Mutating a minibinder against a cyanobacterial UV DNA damage endonuclease

A tryptophan marks the binding site on this target, the UV DNA damage endonuclease of Cyanophyceae. It sits on a strand that pairs with a strand of the 63-residue starting binder, while the binder's helix lies against a neighboring helical patch. Every structure and binding effect here is computed, and none of these binders has been made or measured.

Target sequence: MNIHGGKGDRAQRLIQVIQNLPDEIRLRLTLENDEYAYSSEDILEVCHAAQIPMVFDAHHHVIHEQLESYDHPSVALMLAEAQKTWTIPEWQLVHISNGDKSFADPKHSDYIHLMPDCYKTVPWIEVEAKQKELAIAQLRTNWLDSRSIVRC

Starting binder: VDPAHPSLLYPAGGGNVLPSVDGDSIAFAVDEDAPPPDADEEPISRERARELQREARRLINEQ

The two are predicted to dock like this:
Amino acid sequence: MNIHGGKGDRAQRLIQVIQNLPDEIRLRLTLENDEYAYSSEDILEVCHAAQIPMVFDAHHHVIHEQLESYDHPSVALMLAEAQKTWTIPEWQLVHISNGDKSFADPKHSDYIHLMPDCYKTVPWIEVEAKQKELAIAQLRTNWLDSRSIVRC
Amino acid sequence: VDPAHPSLLYPAGGGNVLPSVDGDSIAFAVDEDAPPPDADEEPISRERARELQREARRLINEQ
Repeated sequence: MNIHGGKGDRAQRLIQVIQNLPDEIRLRLTLENDEYAYSSEDILEVCHAAQIPMVFDAHHHVIHEQLESYDHPSVALMLAEAQKTWTIPEWQLVHISNGDKSFADPKHSDYIHLMPDCYKTVPWIEVEAKQKELAIAQLRTNWLDSRSIVRC
Repeated sequence: VDPAHPSLLYPAGGGNVLPSVDGDSIAFAVDEDAPPPDADEEPISRERARELQREARRLINEQ
């Protein structure tokens, strides 16, 4: 990463745009990290500076950082950092998808078969799976019920 | 693809499932008894939320 085109310049421009948005938009806005463009660290910096919540997406994070598991230590670390951008932590929202044809596939699978373990402690999970409500029902049965009441 | 995704939670009182503004995904509350966010304010319509999301994407990502 070079100083001229590095994440500092890109992040500063995004912060300024957000700060000048109409209040009806700005007061409802969240930002999510991307699998190729803005990293989770980039979005964390922007969200703190612009005072908007960060929606952490573990699938995007592992693609962007070229990780092989949702349970890499940086996933839990970034989840905890994103929580700090939520003024009411009990409202924290995260995203999850699984790759359709491979772990790192940016296209979404029909169902969620792999969940980050650290997601057991978050209040809201947005599921990005083709089967929508059916994927949530499956997660409630196979993941939430088998979770046992353990705080990770 | 877009770095900014306006996303709002629109839980009804007692609701633990919330479709995204675009309808492409659904959020669920892990603790079904957790209080919903923004429960004390009348939410904007889904149509208005879509308009605001499109405008946010335009302002953030387009010249």

Each mutant is built from the current lead, initially the starting binder, and compared with it. Mutations are always in the binder.

Mutant 1. Leu18 to Met changes a strand residue that grazes target Trp124, and Leu52 to Met changes a helix residue resting on target Glu24 and Ile25. The pair is predicted to be deleterious. Both methionines keep these contacts, and Met52 also reaches target Met1. The contacts offer no clear explanation, though flexible methionine may cost more to hold in place.

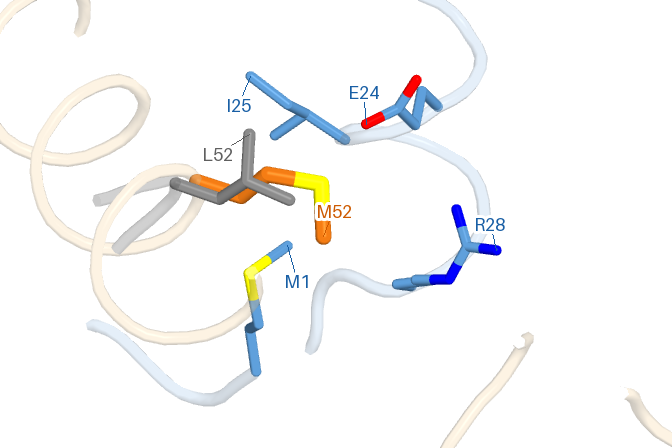
Leu52 to Met, with the old side chain in gray, the new one in orange and target Met1, Glu24, Ile25 and Arg28 in blue. The close-ups each come from a single predicted structure, whose polar contacts are dashed; the text counts only contacts that most of the models share.

Mutant 2. Ile44 to Val shortens a loop residue lying against target Arg28, and Glu55 to Asp shortens a helix residue against target Ile25. The result is predicted to be neutral, and the lead stays. Both contacts become glancing, which suggests that neither needs to be snug.

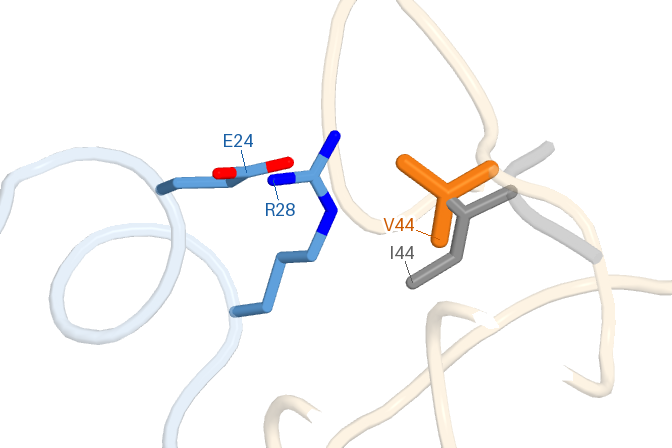
Ile44 to Val beside target Glu24 and Arg28.

Mutant 3. Ile26 to Ser and Ala29 to Phe both fall in the pairing strand. Ile26 nestles among target Lys132, Glu133 and Ile136, while Ala29 touches target Trp124 and bonds through its backbone to target Arg140. The predicted effect is negative. Ser26 keeps its backbone bond to target Val127 but, of the other three neighbors, touches only Ile136. Phe29 stays on the tryptophan and loses the arginine bond. Reduced nonpolar packing at position 26 is one plausible cause.

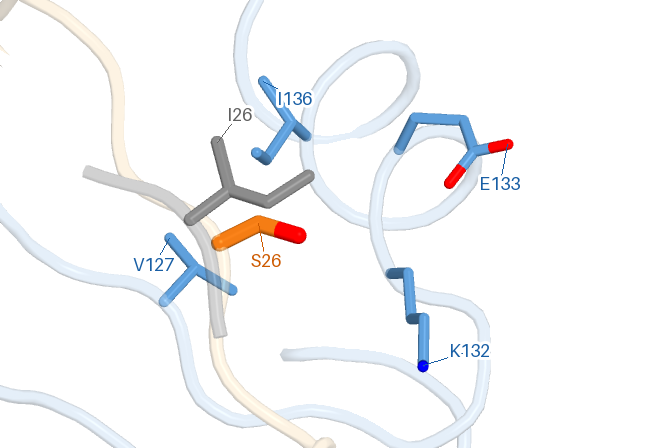
Ile26 to Ser among target Val127, Lys132, Glu133 and Ile136.

Mutant 4. Ser7 to Asp and Leu18 to Met alter strand residues that brush the target, the first at Arg28 and Thr30, the second at Trp124. Gly23 to Glu alters a loop residue whose backbone bonds to target Lys132. Together they are predicted to be harmful. Asp7 loses contact, Met18 settles against the tryptophan, and Glu23 keeps the backbone bond. Binder Asp22 now lies near target Glu126, so repulsion between acids may contribute.

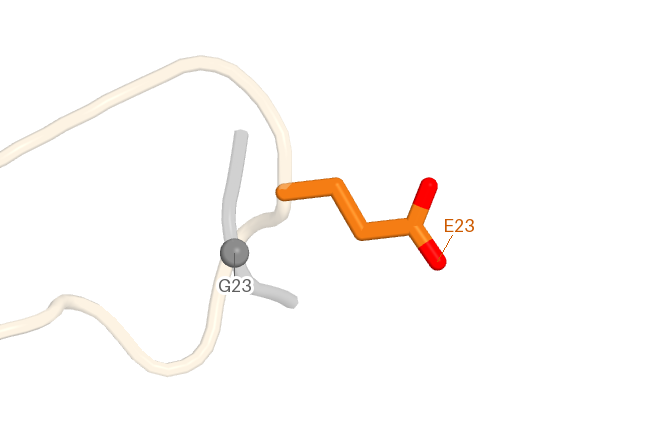
Gly23 to Glu, with no target residue near enough to be drawn.

Mutant 5. Val30 to Asp changes the residue just past the pairing strand, which bonds backbone to backbone with target Pro123 and leans on it and target Ile125. Ile44 to Val again trims the contact with target Arg28. This mutant is predicted to be severely damaging, and the model can no longer place the binder reliably. Since Val44 was tolerated in mutant 2, suspicion falls on Asp30, which brings a charge to a nonpolar patch.

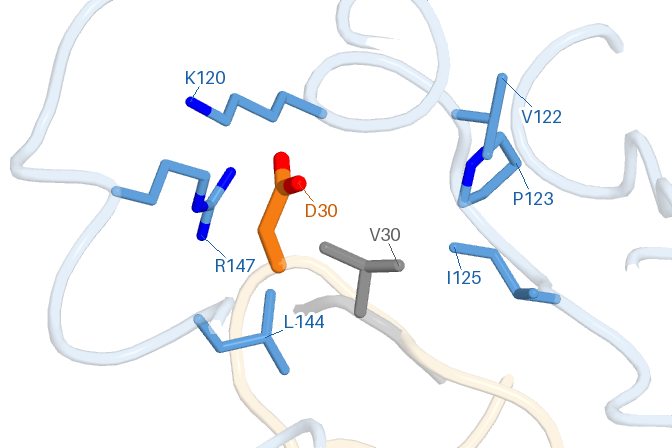
Val30 to Asp, laid onto the lead's pose, near target Val122, Pro123 and Ile125.

Mutant 6. Ala29 to Arg, Val30 to Ile and Glu32 to Phe rework the end of the pairing strand and the following loop. The old residues respectively touch target Trp124, rest on target Pro123 and Ile125, and form a salt bridge with target Arg140. The trio is predicted to be deleterious. The binder shifts, and none of the new residues holds a lasting contact. Added bulk and the lost charge pair could both be responsible.

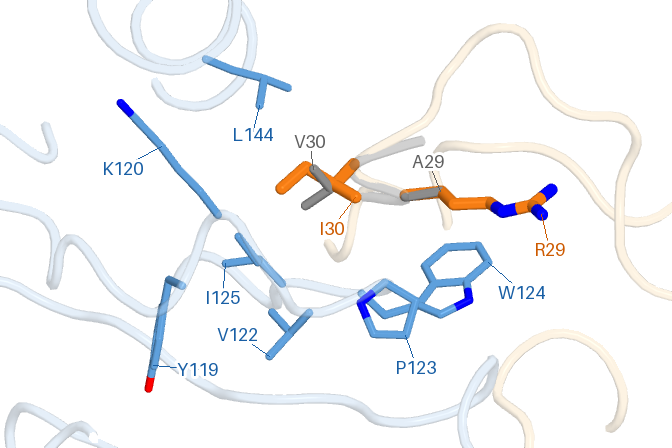
Val30 to Ile and Ala29 to Arg near target Pro123, Trp124 and Ile125.

Mutant 7. Val30 to Ala shrinks the side chain on target Pro123 and Ile125, and Glu55 to Tyr enlarges the one on target Ile25. The predicted effect is strongly negative. Ala30 keeps its backbone bond but no longer packs against the proline. Tyr55 stays on Ile25, while nearby binder Leu59 leaves target Leu21. Position 30 may need a closely matched size and shape, although a disturbed helix could also account for the result.

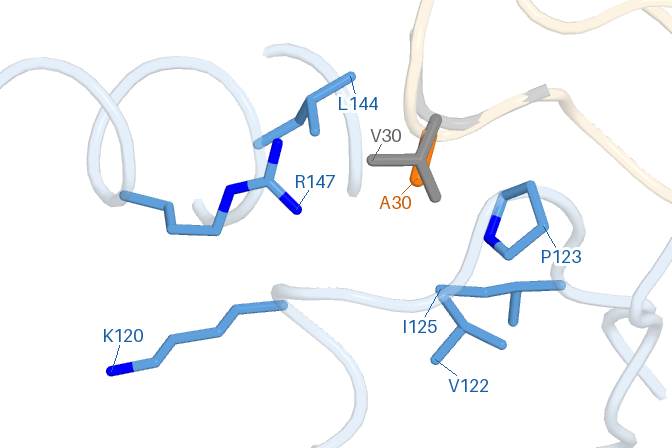
Val30 to Ala beside target Val122, Pro123 and Ile125.

Mutant 8. Ala27 to Lys changes a pairing-strand residue against target Glu126, and Pro36 to Tyr changes a loop residue that skims target Trp91. The combination is predicted to be very harmful. Lys27 adds contact with target Leu93 and Trp124 without forming a salt bridge to the glutamate, and Tyr36 also lands on Trp124. An unpaired charge among nonpolar groups, or a loop loosened by losing proline, may outweigh the extra contact.

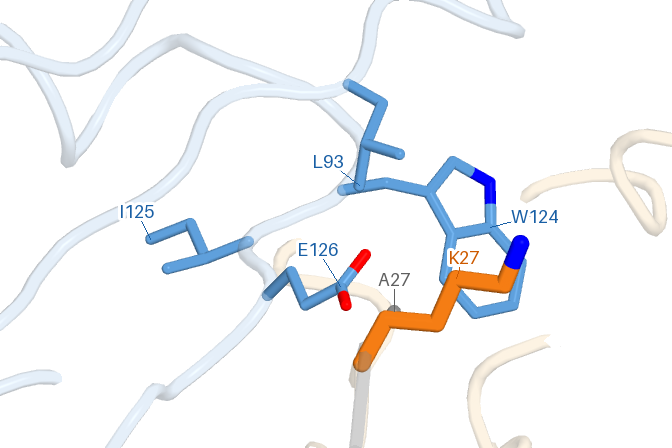
Ala27 to Lys among target Leu93, Trp124, Ile125 and Glu126.

Mutant 9. Leu8 to Phe, in the first strand, and Ile44 to Arg replace two residues lying against target Arg28. Leu9 to Asp replaces a loop residue on target Trp124. The set is predicted to be highly damaging, and no dependable binding pose emerges. Aspartate is a poor partner for an aromatic face, and Arg44 could repel the target's arginine, but the effects cannot be separated.

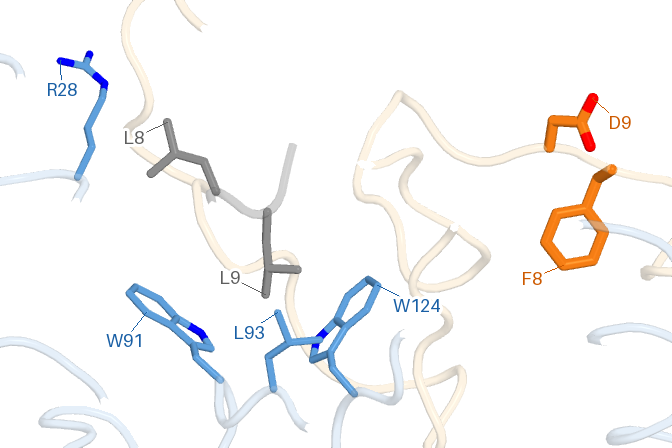
Leu9 to Asp and Leu8 to Phe, laid onto the lead's pose, near target Arg28, Trp91, Leu93 and Trp124.

Mutant 10. Gly23 to Asn alters the loop residue bonded to target Lys132, and Ala29 to Met enlarges the strand residue that meets target Trp124 and Arg140. The predicted effect is negative. Asn23 keeps its bond, while Met29 touches the tryptophan but loses the backbone bond to the arginine, as Phe29 and Arg29 did. Larger side chains may unsettle this end of the strand, though none is tested alone.

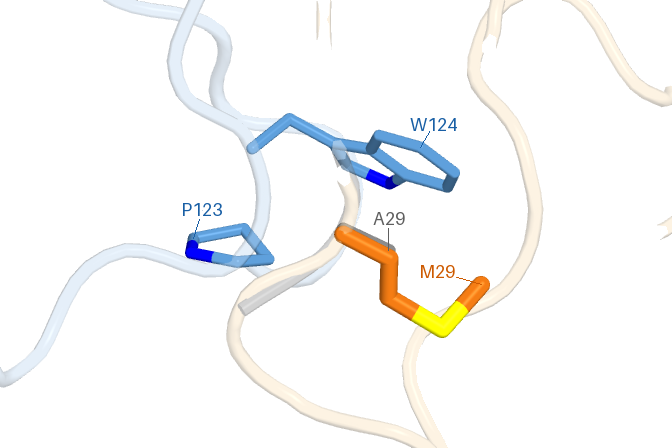
Ala29 to Met beside target Pro123 and Trp124.

Mutant 11. His5 to Lys and Asp38 to Leu change two loop residues in light contact with the target, the first at Thr30, Leu31 and Glu32, the second at Trp91. The pair is predicted to be beneficial and becomes the current lead. Lys5 forms salt bridges with target Asp34 and Glu35, touches target His60 and bonds backbone to backbone with target Glu32. Binder Asp2 also pairs with target Arg10, whereas Leu38 still only skims Trp91. A long, positive side chain reaching an acidic loop is the likelier explanation, though the two mutations are not separated.

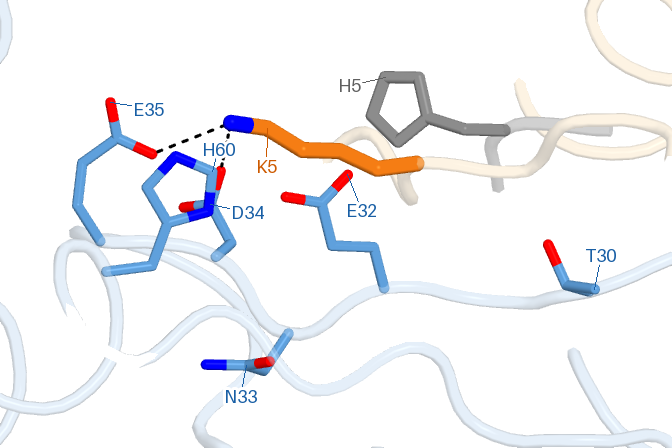
His5 to Lys beside target Glu32, Asp34, Glu35 and His60.

Mutant 12. Ser25 to Pro replaces a loop residue that hydrogen bonds to target Glu126 and touches target Glu128. Ala27 to Ser adds a hydroxyl to the strand beside the same Glu126. This mutant is predicted to be harmful. Pro25 meets target Glu133 instead, and Ser27 stays in place without supplying a hydrogen bond. Proline cannot donate one, a loss that a new salt bridge from binder Asp24 to target Lys132 apparently fails to offset.

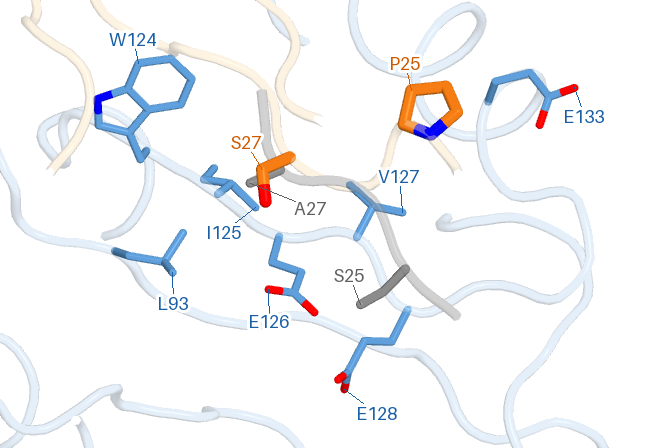
Ala27 to Ser and Ser25 to Pro near target Trp124, Glu126, Glu128 and Glu133.

Mutant 13. Asp2 to Ala removes the partner of target Arg10, Lys5 to His removes the partner of target Asp34 and Glu35, and Gly23 to Asp alters the residue bonded to target Lys132. The predicted effect is large and negative. The pose changes, with Ala2 moving to target Thr30 and His5 to target Trp91 and Trp124. Asp23 keeps its bond, but binder Asp22 approaches target Glu128, another acid. The N-terminal salt bridges probably help hold that segment in position.

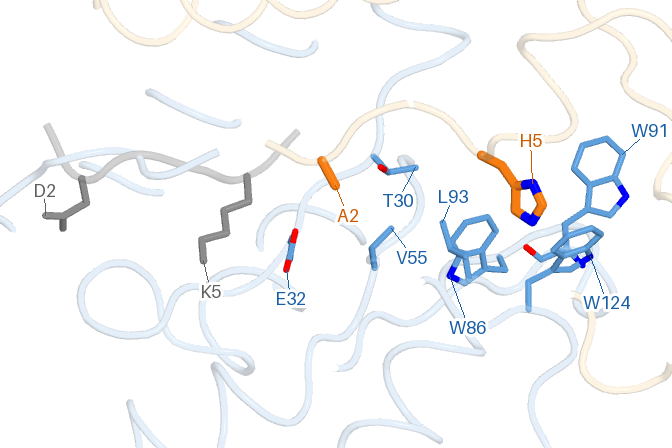
Lys5 to His and Asp2 to Ala, with the old binder laid onto the new pose, near target Thr30, Trp91 and Trp124.

Mutant 14. Ile26 to Val shortens the strand residue beside target Lys132, Glu133 and Ile136. Phe28 to Lys replaces a ring set among target Ile125, Val127, Ile136 and Arg140, and Ile44 to Val trims the contact with target Arg28. The three are predicted to be strongly deleterious. Val44 still grazes the arginine, but positions 26 and 28 disengage, backbone bonds included. A charge in place of the ring, in a largely nonpolar pocket, is the most plausible cause.

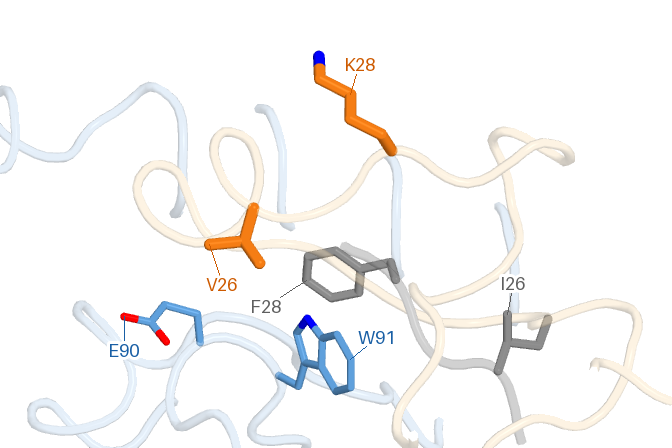
Phe28 to Lys and Ile26 to Val, with the old binder laid onto the new pose and target Glu90 and Trp91 drawn.

Mutant 15. Asp24 to Glu lengthens a loop residue that brushes target Lys132, and Ile26 to Lys changes the strand residue against target Lys132, Glu133 and Ile136. The pair is predicted to be damaging. Glu24 remains peripheral. Lys26 keeps the backbone pairing and gains a salt bridge with Glu133, but leaves Lys132 and Ile136. Nonpolar filling seems worth more here than a charge pair.

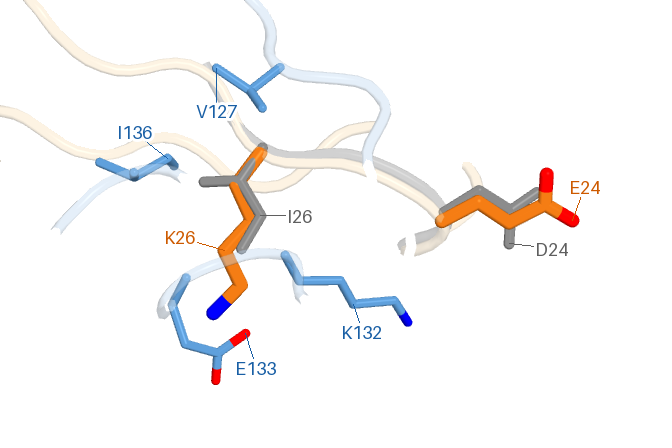
Asp24 to Glu and Ile26 to Lys near target Val127, Lys132, Glu133 and Ile136.

Mutant 16. Pro11 to Glu changes a loop residue with no persistent target contact, and Glu42 to Pro changes one whose backbone bonds to target Arg28. They are predicted to be helpful, and both are carried forward. Glu11 stays clear of the target, Pro42 keeps the bond, and a few contacts elsewhere fade, including that of binder Ile26 with target Lys132. The contacts do not explain the gain; proline may stiffen its loop in a suitable shape.

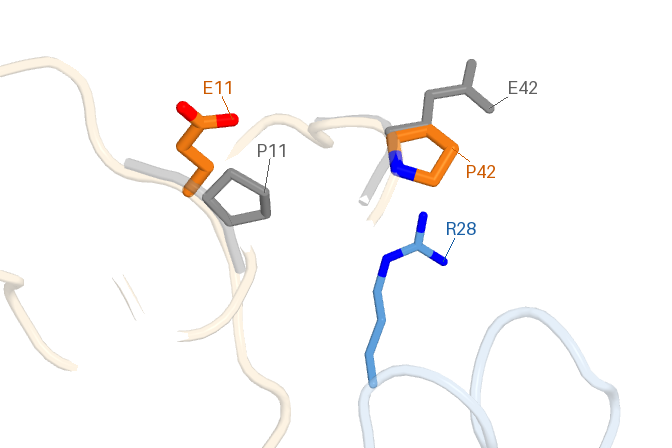
Glu42 to Pro and Pro11 to Glu, with target Arg28.

Mutant 17. Ile26 to Leu reshapes the strand residue against target Glu133 and Ile136. Ala39 to Ser changes a loop residue on target Trp91, and Leu59 to Arg changes a helix residue on target Leu21. The set is predicted to be advantageous and becomes the lead. Leu26 keeps its neighbors and recovers target Lys132, Ser39 only skims Trp91 and target Leu27, and Arg59 spans target Leu21 and Pro22. Leucine may fit its niche better, and arginine's long stem can cover nonpolar surface, but no single mutation can be credited.

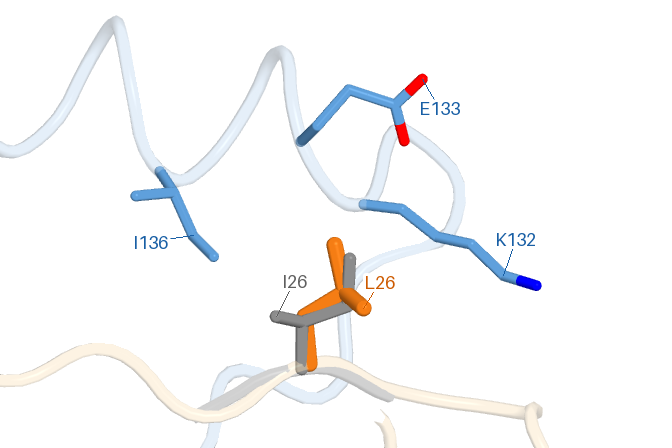
Ile26 to Leu among target Lys132, Glu133 and Ile136.

Mutant 17 is the best design overall, with a confidently modeled interface, and is predicted to bind far better than the starting binder. It carries His5 to Lys, Pro11 to Glu, Ile26 to Leu, Asp38 to Leu, Ala39 to Ser, Glu42 to Pro and Leu59 to Arg.

Final binder: VDPAKPSLLYEAGGGNVLPSVDGDSLAFAVDEDAPPPLSDEPPISRERARELQREARRRINEQ

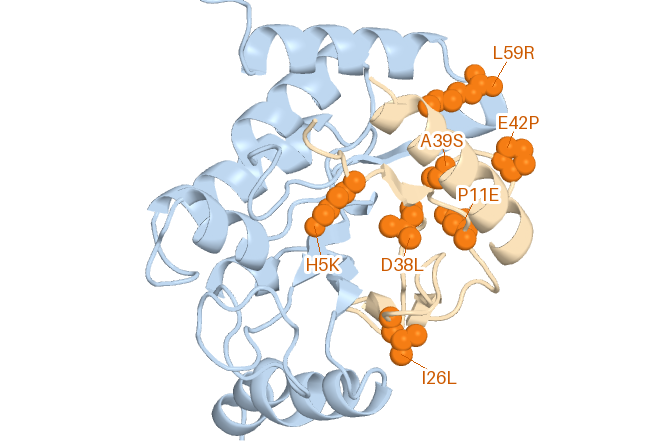
The final complex, with the target in pale blue, the binder in pale orange and the side chains that differ from the start as orange spheres.

The predictions favor a binder whose residues 26 to 30 pair backbone to backbone with target Pro123, Ile125 and Val127. Along this stretch they favor leucine or isoleucine at 26, phenylalanine in the nonpolar pocket at 28, valine at 30, and small alanines at 27 and 29. Around it, the best model has binder Pro35, Pro36 and Leu38 against target Trp124, and binder Leu52 and Ile60 on the target's helical patch.

Polar groups are favored where they find partners: binder Lys5 with target Asp34 and Glu35, binder Asp2 with target Arg10, binder Ser25 with target Glu126, and binder Glu32 with target Arg140. Positions 44 and 55 appear to tolerate shortening. Because every mutant combines changes, these preferences remain inferences. The predictions argue against charge at binder positions 9, 26, 28 and 30, bulk at 27 and 29, replacing Gly23, and bringing acids near target Glu126 and Glu128.